# Ranking minibinder variants against a Sphingomonas receiver domain

The target is a response regulator receiver domain-containing protein from Sphingomonas.

Target sequence: MTNRVLLVEDEPLIAMMLEDFLDVLDRQCAGTADCVETALPLVEAGGFDCAILDVNLRGGEKSWPIAAALAERQVPFVFATGGADDMIAEEFRGRPILQKPFTLDGVEKALDALA

Starting binder sequence: RRMRLERRLRFYQRARVEHQADYDRLLAANGPHHPKTKMGLSRVDNLNFVIPATKDLIARLSQ

The predicted pose of the binder on its target:
Amino acid sequence: MTNRVLLVEDEPLIAMMLEDFLDVLDRQCAGTADCVETALPLVEAGGFDCAILDVNLRGGEKSWPIAAALAERQVPFVFATGGADDMIAEEFRGRPILQKPFTLDGVEKALDALA
Amino acid sequence: RRMRLERRLRFYQRARVEHQADYDRLLAANGPHHPKTKMGLSRVDNLNFVIPATKDLIARLSQ
């Protein structure tokens, strides 16, 4: 069961909405980060079962370093994208994709698939 | 949970009124292609997304 979820999202309103989605789904937000710099220490610290990871972060920054850190620790995650899958770095092809705009059912299904 | 979401919805709705006014002002002053106008539109668009999502969550908790 992917109960404790790390959120990596650079838009504060969308992050708050995702926290509300998790609460309604009876899951826990284990932390929220808006960039690579703040996300990497949270990944290192642990305390979560999975992550929802936006592909594009603050300043045009890609989340690939965060994805690599999660993969190294064998933590399942889903990429959140507004674009096509073929923009995902080669080493992360085949990872699950959650298409924006998010729905409660879409988030639930993505998290259930990671279990 | 429901009361928290209801308070959050009221906050978003007030913020949307303010951001819409800001966008209208930026559009009139700078036109549609100015970076400040585009940022203003993005803020309104985010609220147009989260408001219905929040209403849907509240409705589901009432069932």

All structures and outcomes here are computed predictions about the interface, and none has been checked by experiment.

## Variant 1

What happens when the binder's asparagine 30 is changed to leucine?

Prediction: The swap is predicted to be neutral. Position 30 lies in helix 1, and neither side chain keeps any contact with the target. The starting design remains the baseline, the best design so far and the one on which the next variant is built.

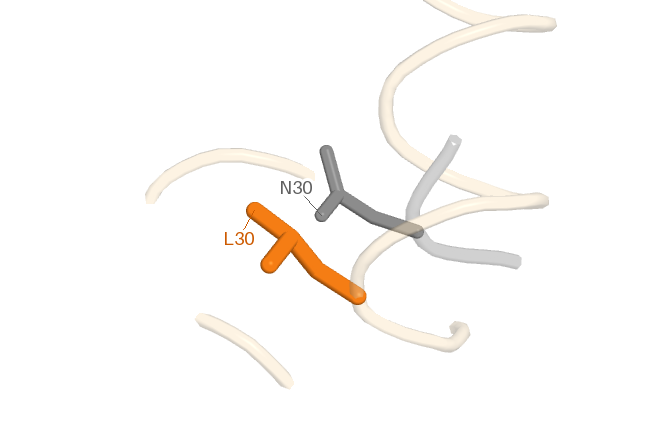
Asparagine 30 to leucine, with the old side chain gray and the new one orange; target residues, blue in these close-ups, are too distant to appear here. These views use one predicted model apiece and draw its polar contacts as dashes; the description keeps to bonds found in a majority of the models.

## Variant 2

How does the binder fare with alanine 53 to leucine, in helix 2?

Prediction: This swap is predicted to be deleterious. Ala53 rests against the target's Met17 and Phe21, whereas the leucine variant cannot be placed reliably on the target. Leucine suits such nonpolar neighbors chemically, so its size or shape is the likelier problem. The baseline keeps alanine.

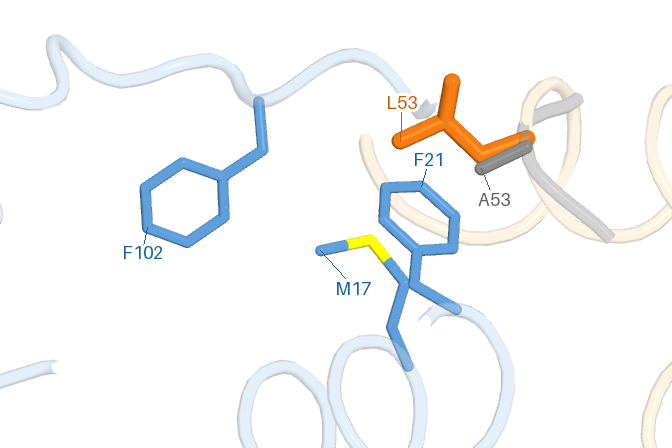
Alanine 53 to leucine, beside the target's Met17, Phe21 and Phe102.

## Variant 3

What is the effect of histidine 33 to asparagine, in a binder loop?

Prediction: A neutral effect is predicted, and the baseline stands. Neither residue has a lasting contact with the target, so the swap appears to leave the interface alone.

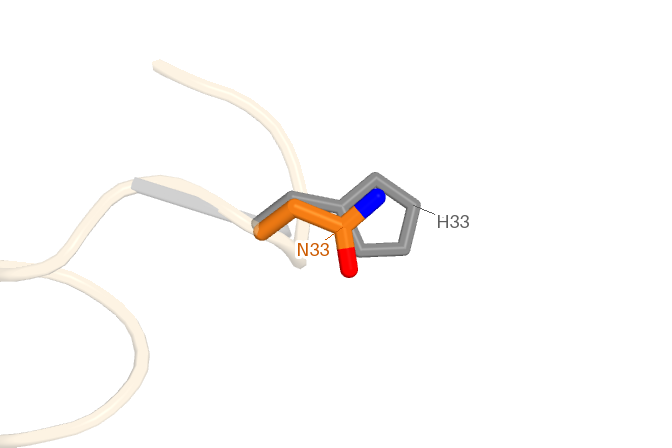
Histidine 33 to asparagine, with no target residue near enough to show.

## Variant 4

What comes of pairing arginine 1 to histidine with valine 50 to tryptophan?

Prediction: The pair is predicted to be deleterious and is dropped. In the baseline, Arg1 forms salt bridges with the target's Asp23 and Asp26 and a hydrogen bond to the Asp23 backbone. Val50, in helix 2, sits against the target's Leu13 and Met17. The variant has no dependable binding arrangement. A mostly uncharged histidine could forfeit the salt bridges, and tryptophan could crowd the nonpolar contact, but their effects cannot be separated.

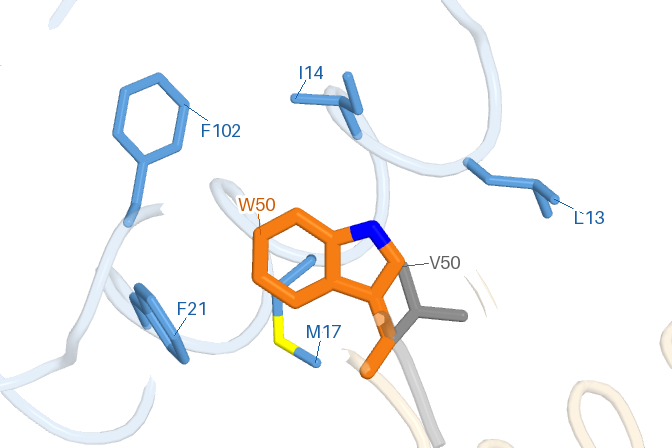
Valine 50 to tryptophan, among the target's Leu13, Ile14, Met17, Phe21 and Phe102.

## Variant 5

How does alanine 53 to tryptophan compare with the baseline?

Prediction: It is predicted to be deleterious, so alanine stays. The compact contact with the target's Met17 and Phe21 gives way to an uncertain placement of the binder. The broad indole ring probably needs more room than this site offers.

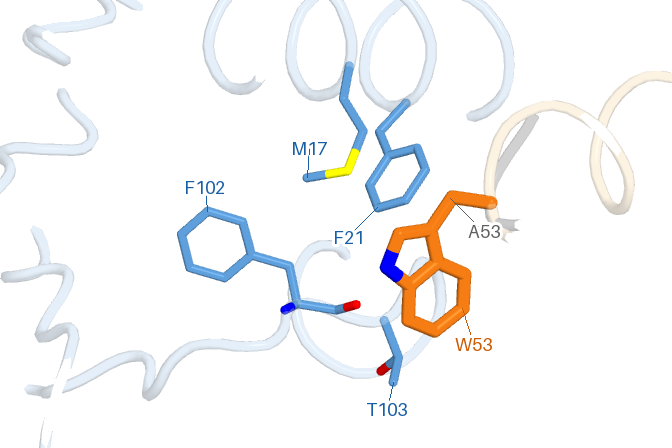
Alanine 53 to tryptophan, near the target's Met17, Phe21, Phe102 and Thr103.

## Variant 6

What follows from leucine 57 to phenylalanine, further along helix 2?

Prediction: The predicted effect is deleterious, and Leu57 is retained. It nestles among the target's Asp20, Phe21, Val24 and Leu104, but with phenylalanine no convincing complex emerges. A flat, rigid ring may fit that space less well than a branched aliphatic chain.

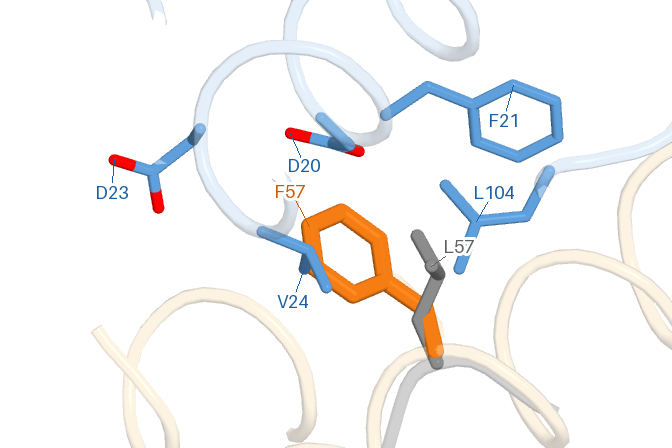
Leucine 57 to phenylalanine, overlaid on the earlier design's pose, with the target's Asp20, Phe21, Val24 and Leu104.

## Variant 7

What does leucine 47 to alanine do in helix 2?

Prediction: The swap is predicted to be beneficial and becomes the baseline. Leu47 leans on the target's Leu13, which alanine only grazes. Elsewhere, the binder's Phe11 now meets target Met16, its Tyr12 hydrogen-bonds to the backbone of target Met17, and its Asn46 reaches target Ile14. The binder's Arg8 loses its packing against target Asp20. Trimming this side chain may let both helices settle more favorably, outweighing the contact given up.

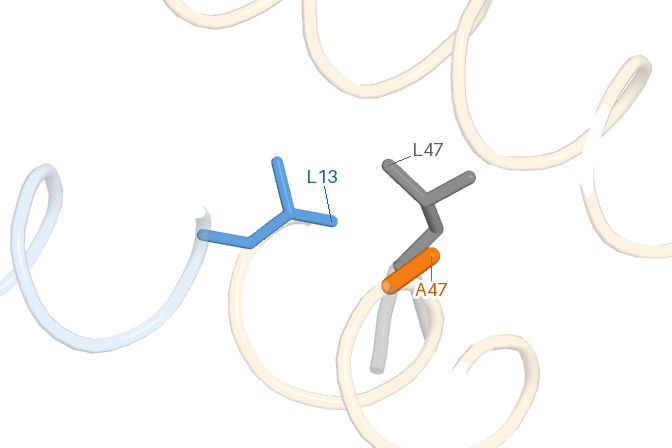
Leucine 47 to alanine, next to the target's Leu13.

## Variant 8

With Ala47 in place, how does methionine 39 to tryptophan fare?

Prediction: It is predicted to be neutral and is not carried forward. Neither residue at this helix 2 position engages the target consistently. The binder's Arg8 regains its packing against target Asp20, without a clear effect on the ranking.

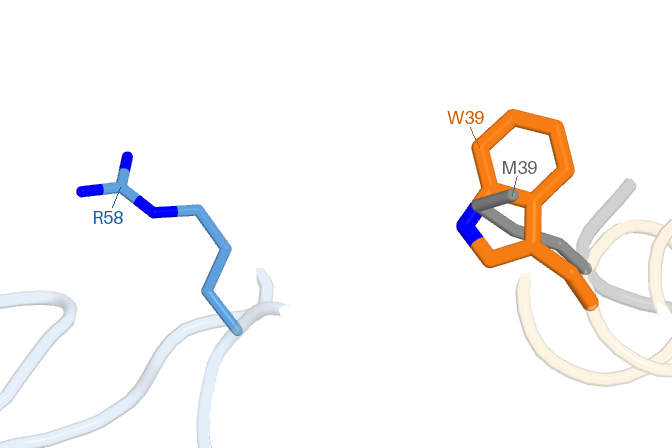
Methionine 39 to tryptophan, shown with the target's Arg58.

## Variant 9

What results from arginine 1 to lysine together with serine 42 to glutamate?

Prediction: Together they are predicted to be neutral, leaving the baseline unchanged. Lys1 keeps the hydrogen bond to the target's Asp23 backbone and the salt bridge to Asp26. It lies against Asp23 without bridging to it and leaves target Val24. In helix 2, Ser42 only brushes the target's Glu11, while Glu42 brings a like charge close to it. That should be unfavorable, yet the pair shows no net cost.

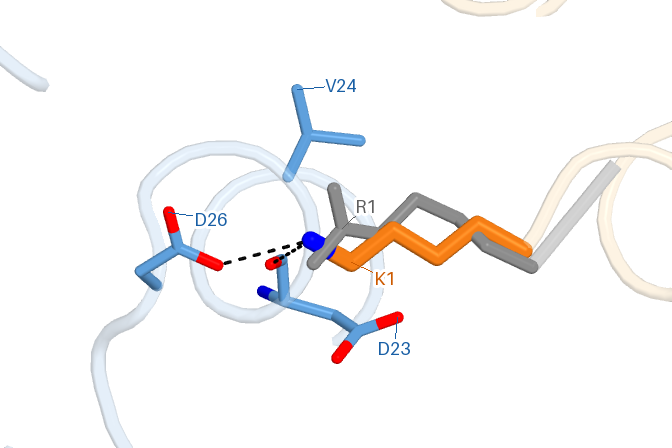
Arginine 1 to lysine, beside the target's Asp23, Val24 and Asp26.

## Variant 10

How does the design respond to arginine 8 to tryptophan, in helix 1?

Prediction: This swap is predicted to be strongly deleterious and is discarded. Arg8 lies along the target's Met16 and forms a salt bridge with its Asp20. With tryptophan, the binder's position becomes unreliable. Lost charge, added bulk or both could be responsible.

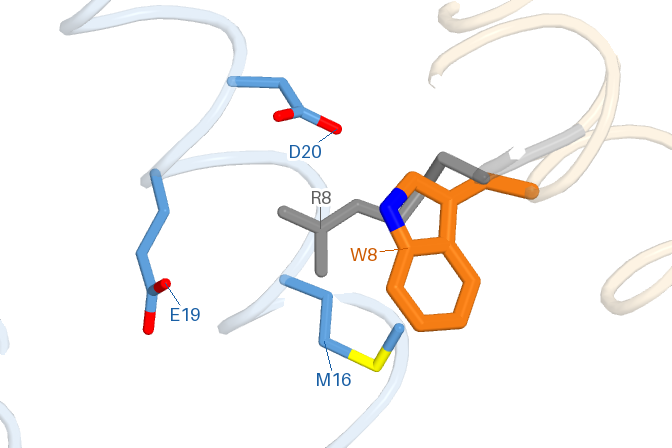
Arginine 8 to tryptophan, near the target's Met16, Glu19 and Asp20.

## Variant 11

What is the outcome of alanine 53 to tyrosine?

Prediction: A strongly deleterious effect is predicted, and the baseline holds. Tyr53 contacts the target's Thr103 in place of Met17 and Phe21, suggesting that the ring cannot fit where alanine sits and turns elsewhere. The binder's Arg8 picks up packing against target Asp20, which evidently does not compensate.

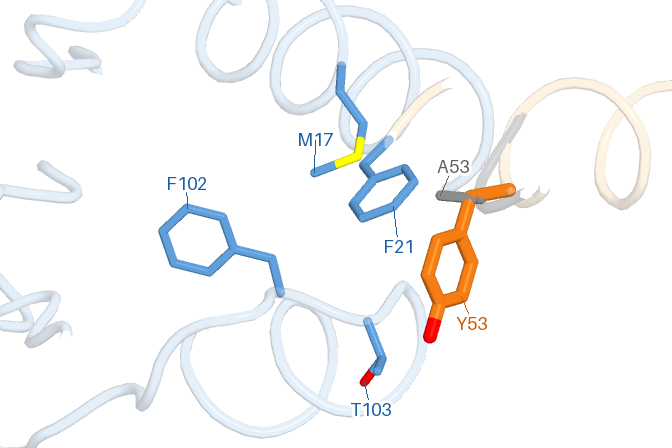
Alanine 53 to tyrosine, with the target's Met17, Phe21, Phe102 and Thr103.

## Variant 12

Where does valine 50 to leucine rank?

Prediction: It is predicted to be strongly deleterious, so Val50 stays. Valine fits against the target's Leu13, Ile14 and Met17, whereas the leucine variant finds no well-defined binding position. Leucine is only one carbon larger, which suggests tight limits on size or shape here.

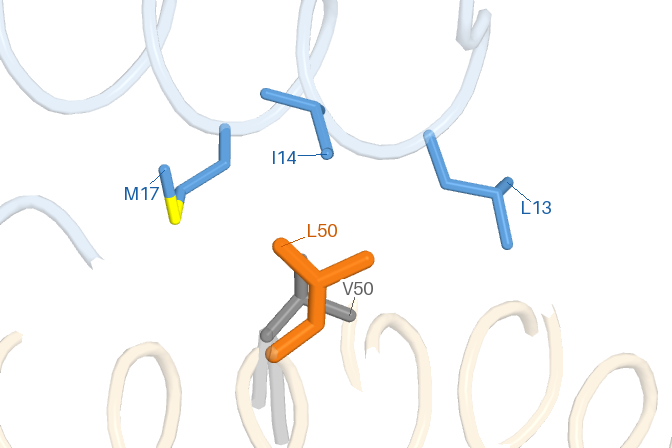
Valine 50 to leucine, among the target's Leu13, Ile14 and Met17.

## Variant 13

What happens with alanine 53 to valine?

Prediction: Valine is predicted to be strongly beneficial, and this variant becomes the baseline. Like alanine, it contacts the target's Met17 and Phe21. It plausibly fills space that alanine leaves empty, without the longer reach of leucine or the aromatic residues. Some packing disappears elsewhere: binder Phe49 with target Phe102, binder Val50 with target Ile14, and binder Leu57 with target Asp20. The contacts alone therefore do not explain so large a gain.

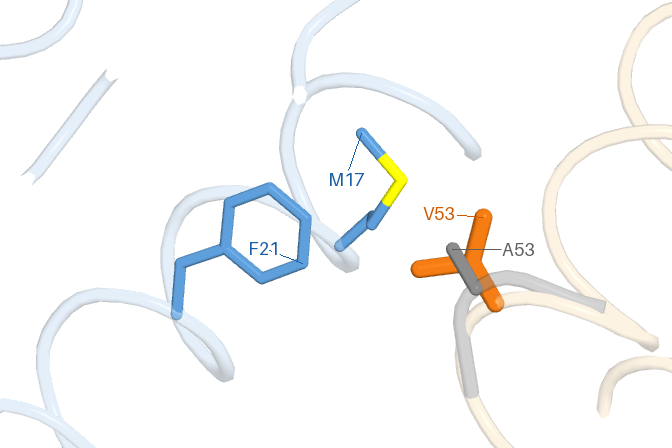
Alanine 53 to valine, beside the target's Met17 and Phe21.

## Variant 14

On the Val53 baseline, what do arginine 8 to phenylalanine and alanine 47 to phenylalanine do together?

Prediction: The combination is predicted to be strongly deleterious and is set aside. Arg8 now bridges to the target's Glu19 and Asp20 while resting on Met16, and Ala47 hardly reaches target Leu13. The variant yields no trustworthy complex. Removing the charge and restoring bulk at position 47 are both plausible causes, but neither is isolated here.

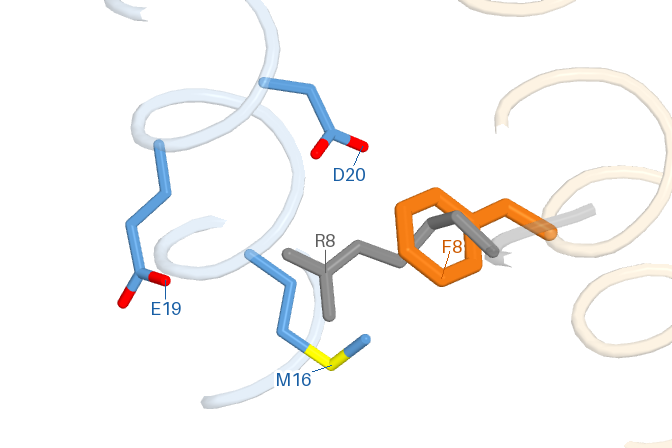
Arginine 8 to phenylalanine, near the target's Met16, Glu19 and Asp20.

## Variant 15

How does phenylalanine 11 to tyrosine, in helix 1, affect the design?

Prediction: The effect is predicted to be neutral, and Phe11 remains. Either ring lies against the target's Met16, and the added hydroxyl gains no evident partner.

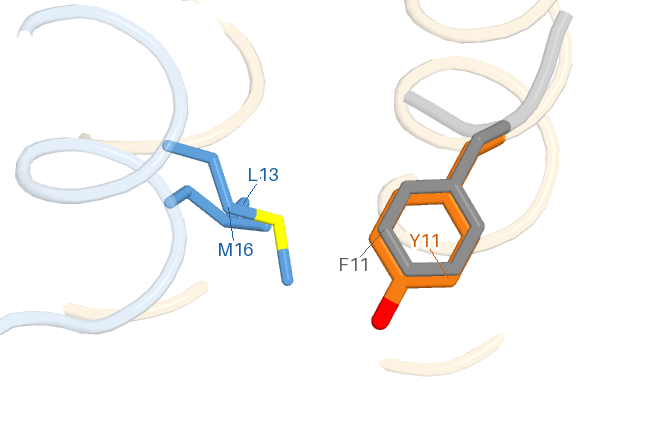
Phenylalanine 11 to tyrosine, with the target's Leu13 and Met16.

## Variant 16

What comes of asparagine 46 to arginine plus phenylalanine 49 to isoleucine, both in helix 2?

Prediction: These swaps are predicted to be strongly deleterious, and neither is kept. Arg46 touches the target's Glu11 and Ile14 but lacks asparagine's hydrogen bond to Glu11, and no salt bridge replaces it. Phe49 spans the target's Ile14, Met17 and Pro101, while the smaller Ile49 holds no stable contact. Either loss, or both, could account for the result.

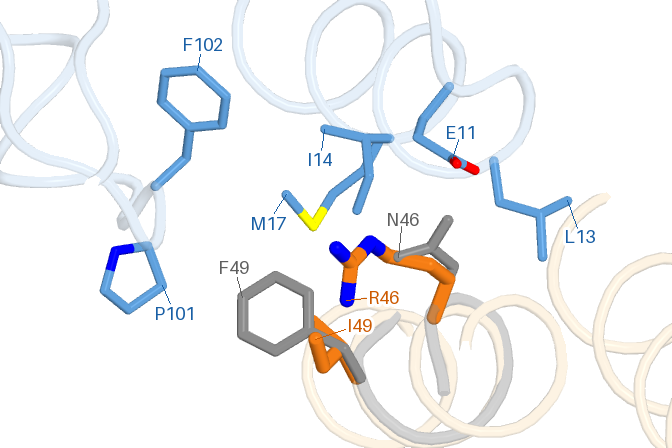
Asparagine 46 to arginine and phenylalanine 49 to isoleucine, with target residues including Glu11, Ile14, Met17 and Pro101.

## Variant 17

What is the effect of arginine 4 to glutamine, in helix 1?

Prediction: It is predicted to be neutral, so the baseline keeps Arg4. The salt bridge to the target's Asp23 gives way to a glancing contact with Asp20, and binder Leu57 loses touch with target Val24. The bridge seems dispensable, perhaps because the binder's Arg1 can also pair with Asp23.

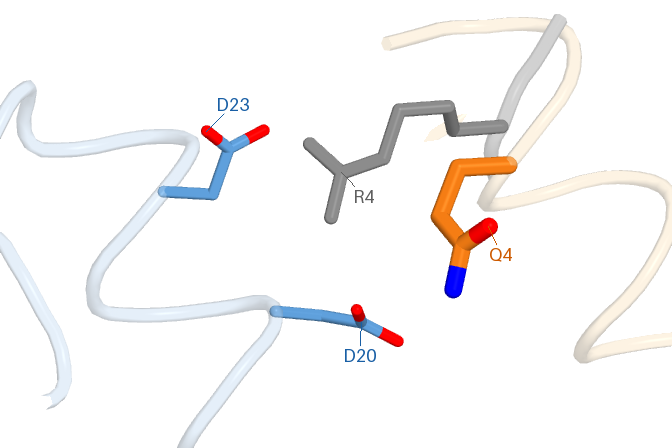
Arginine 4 to glutamine, beside the target's Asp20 and Asp23.

## Variant 18

How does arginine 8 to lysine compare with the baseline?

Prediction: Lysine is predicted to be deleterious and is not adopted. It keeps the salt bridge to the target's Asp20 and lies against that residue, but loses the bridge to Glu19. Packing against target Met16 is replaced by a hydrogen bond to its backbone. Positive charge alone seems insufficient, and arginine's broad guanidinium group may be better at reaching both acids.

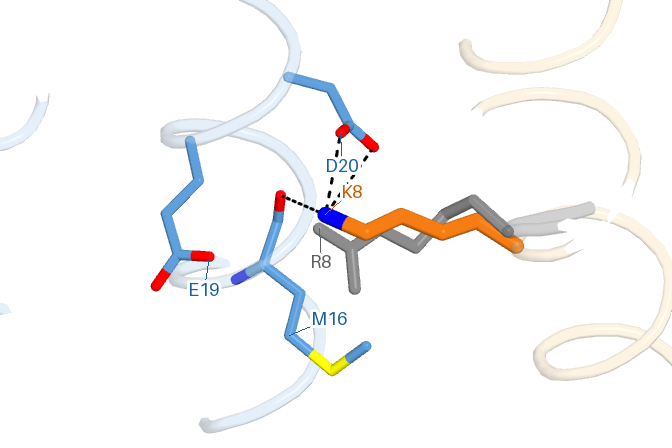
Arginine 8 to lysine, near the target's Met16, Glu19 and Asp20.

## Variant 19

What results from tyrosine 12 to phenylalanine together with arginine 60 to leucine?

Prediction: The pair is predicted to be beneficial, and both swaps are carried forward. In helix 1, Phe12 still rests on the target's Leu13 and Met16 but gives up the hydrogen bond to the Met17 backbone. In helix 2, Leu60 only skims the target's Leu104, against which Arg60 packs. Meanwhile, binder Ala15 gains contact with target Leu13, and binder Val50 regains target Ile14. A closer nonpolar fit may explain the gain, though neither swap can be credited alone.

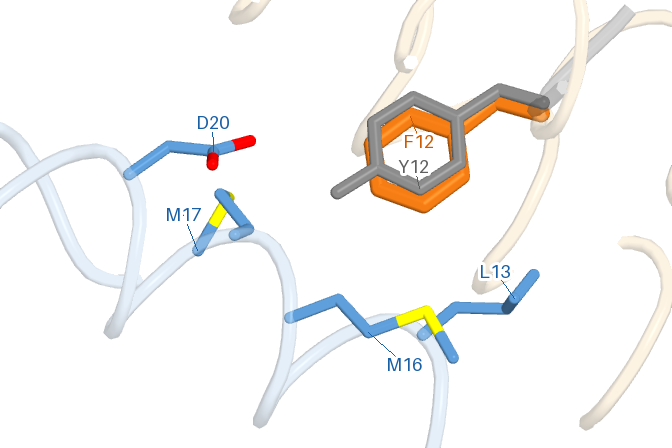
Tyrosine 12 to phenylalanine, with the target's Leu13, Met16, Met17 and Asp20.

## The best design and what the target favors

Variant 19 is the best design overall, with a confidently modelled interface that is predicted to be far better than the starting one. It combines tyrosine 12 to phenylalanine, leucine 47 to alanine, alanine 53 to valine and arginine 60 to leucine.

Final binder sequence: RRMRLERRLRFFQRARVEHQADYDRLLAANGPHHPKTKMGLSRVDNANFVIPVTKDLIALLSQ

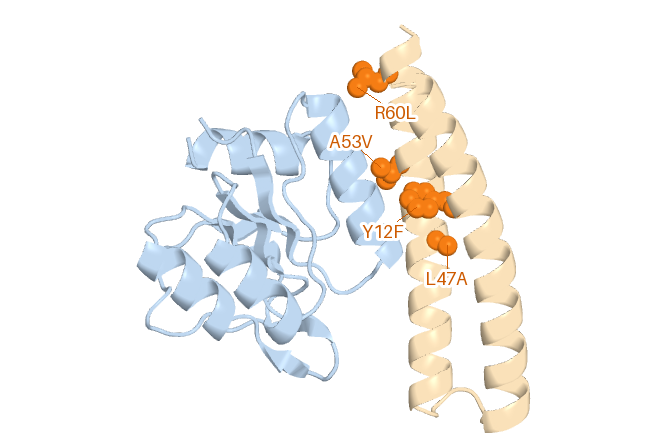
The whole final complex, with the target pale blue, the binder pale orange and the side chains that differ from the start as orange spheres.

The predictions favor closely sized nonpolar side chains along the binder's helix 2. Val50 covers the target's Leu13, Ile14 and Met17, Val53 meets its Met17 and Phe21, and Leu57 reaches its Phe21, Val24 and Leu104. At position 47, alanine is preferred to leucine. The binder's Asn46 supplies a hydrogen bond to target Glu11, and its Phe49 lays a ring across target Ile14, Met17 and Pro101, although their importance is tested only jointly.

On helix 1, the predictions favor arginine at position 8, facing the target's Glu19 and Asp20. Aromatic rings at binder positions 11 and 12, along with Ala15, cover the target's Met16 and Leu13, and binder Leu5 rests on target Asp20. The binder's Arg1 and Arg4 add salt bridges at the target's acidic Asp23 and Asp26 patch, but appear more tolerant of change. Swaps at binder positions 30, 33 and 39, which lack steady contacts, make little difference.

The changes to avoid, by these predictions, are replacing Arg8 with an aromatic residue or even lysine, going larger than valine at position 50 or 53, putting phenylalanine at 57, and combining arginine at 46 with isoleucine at 49.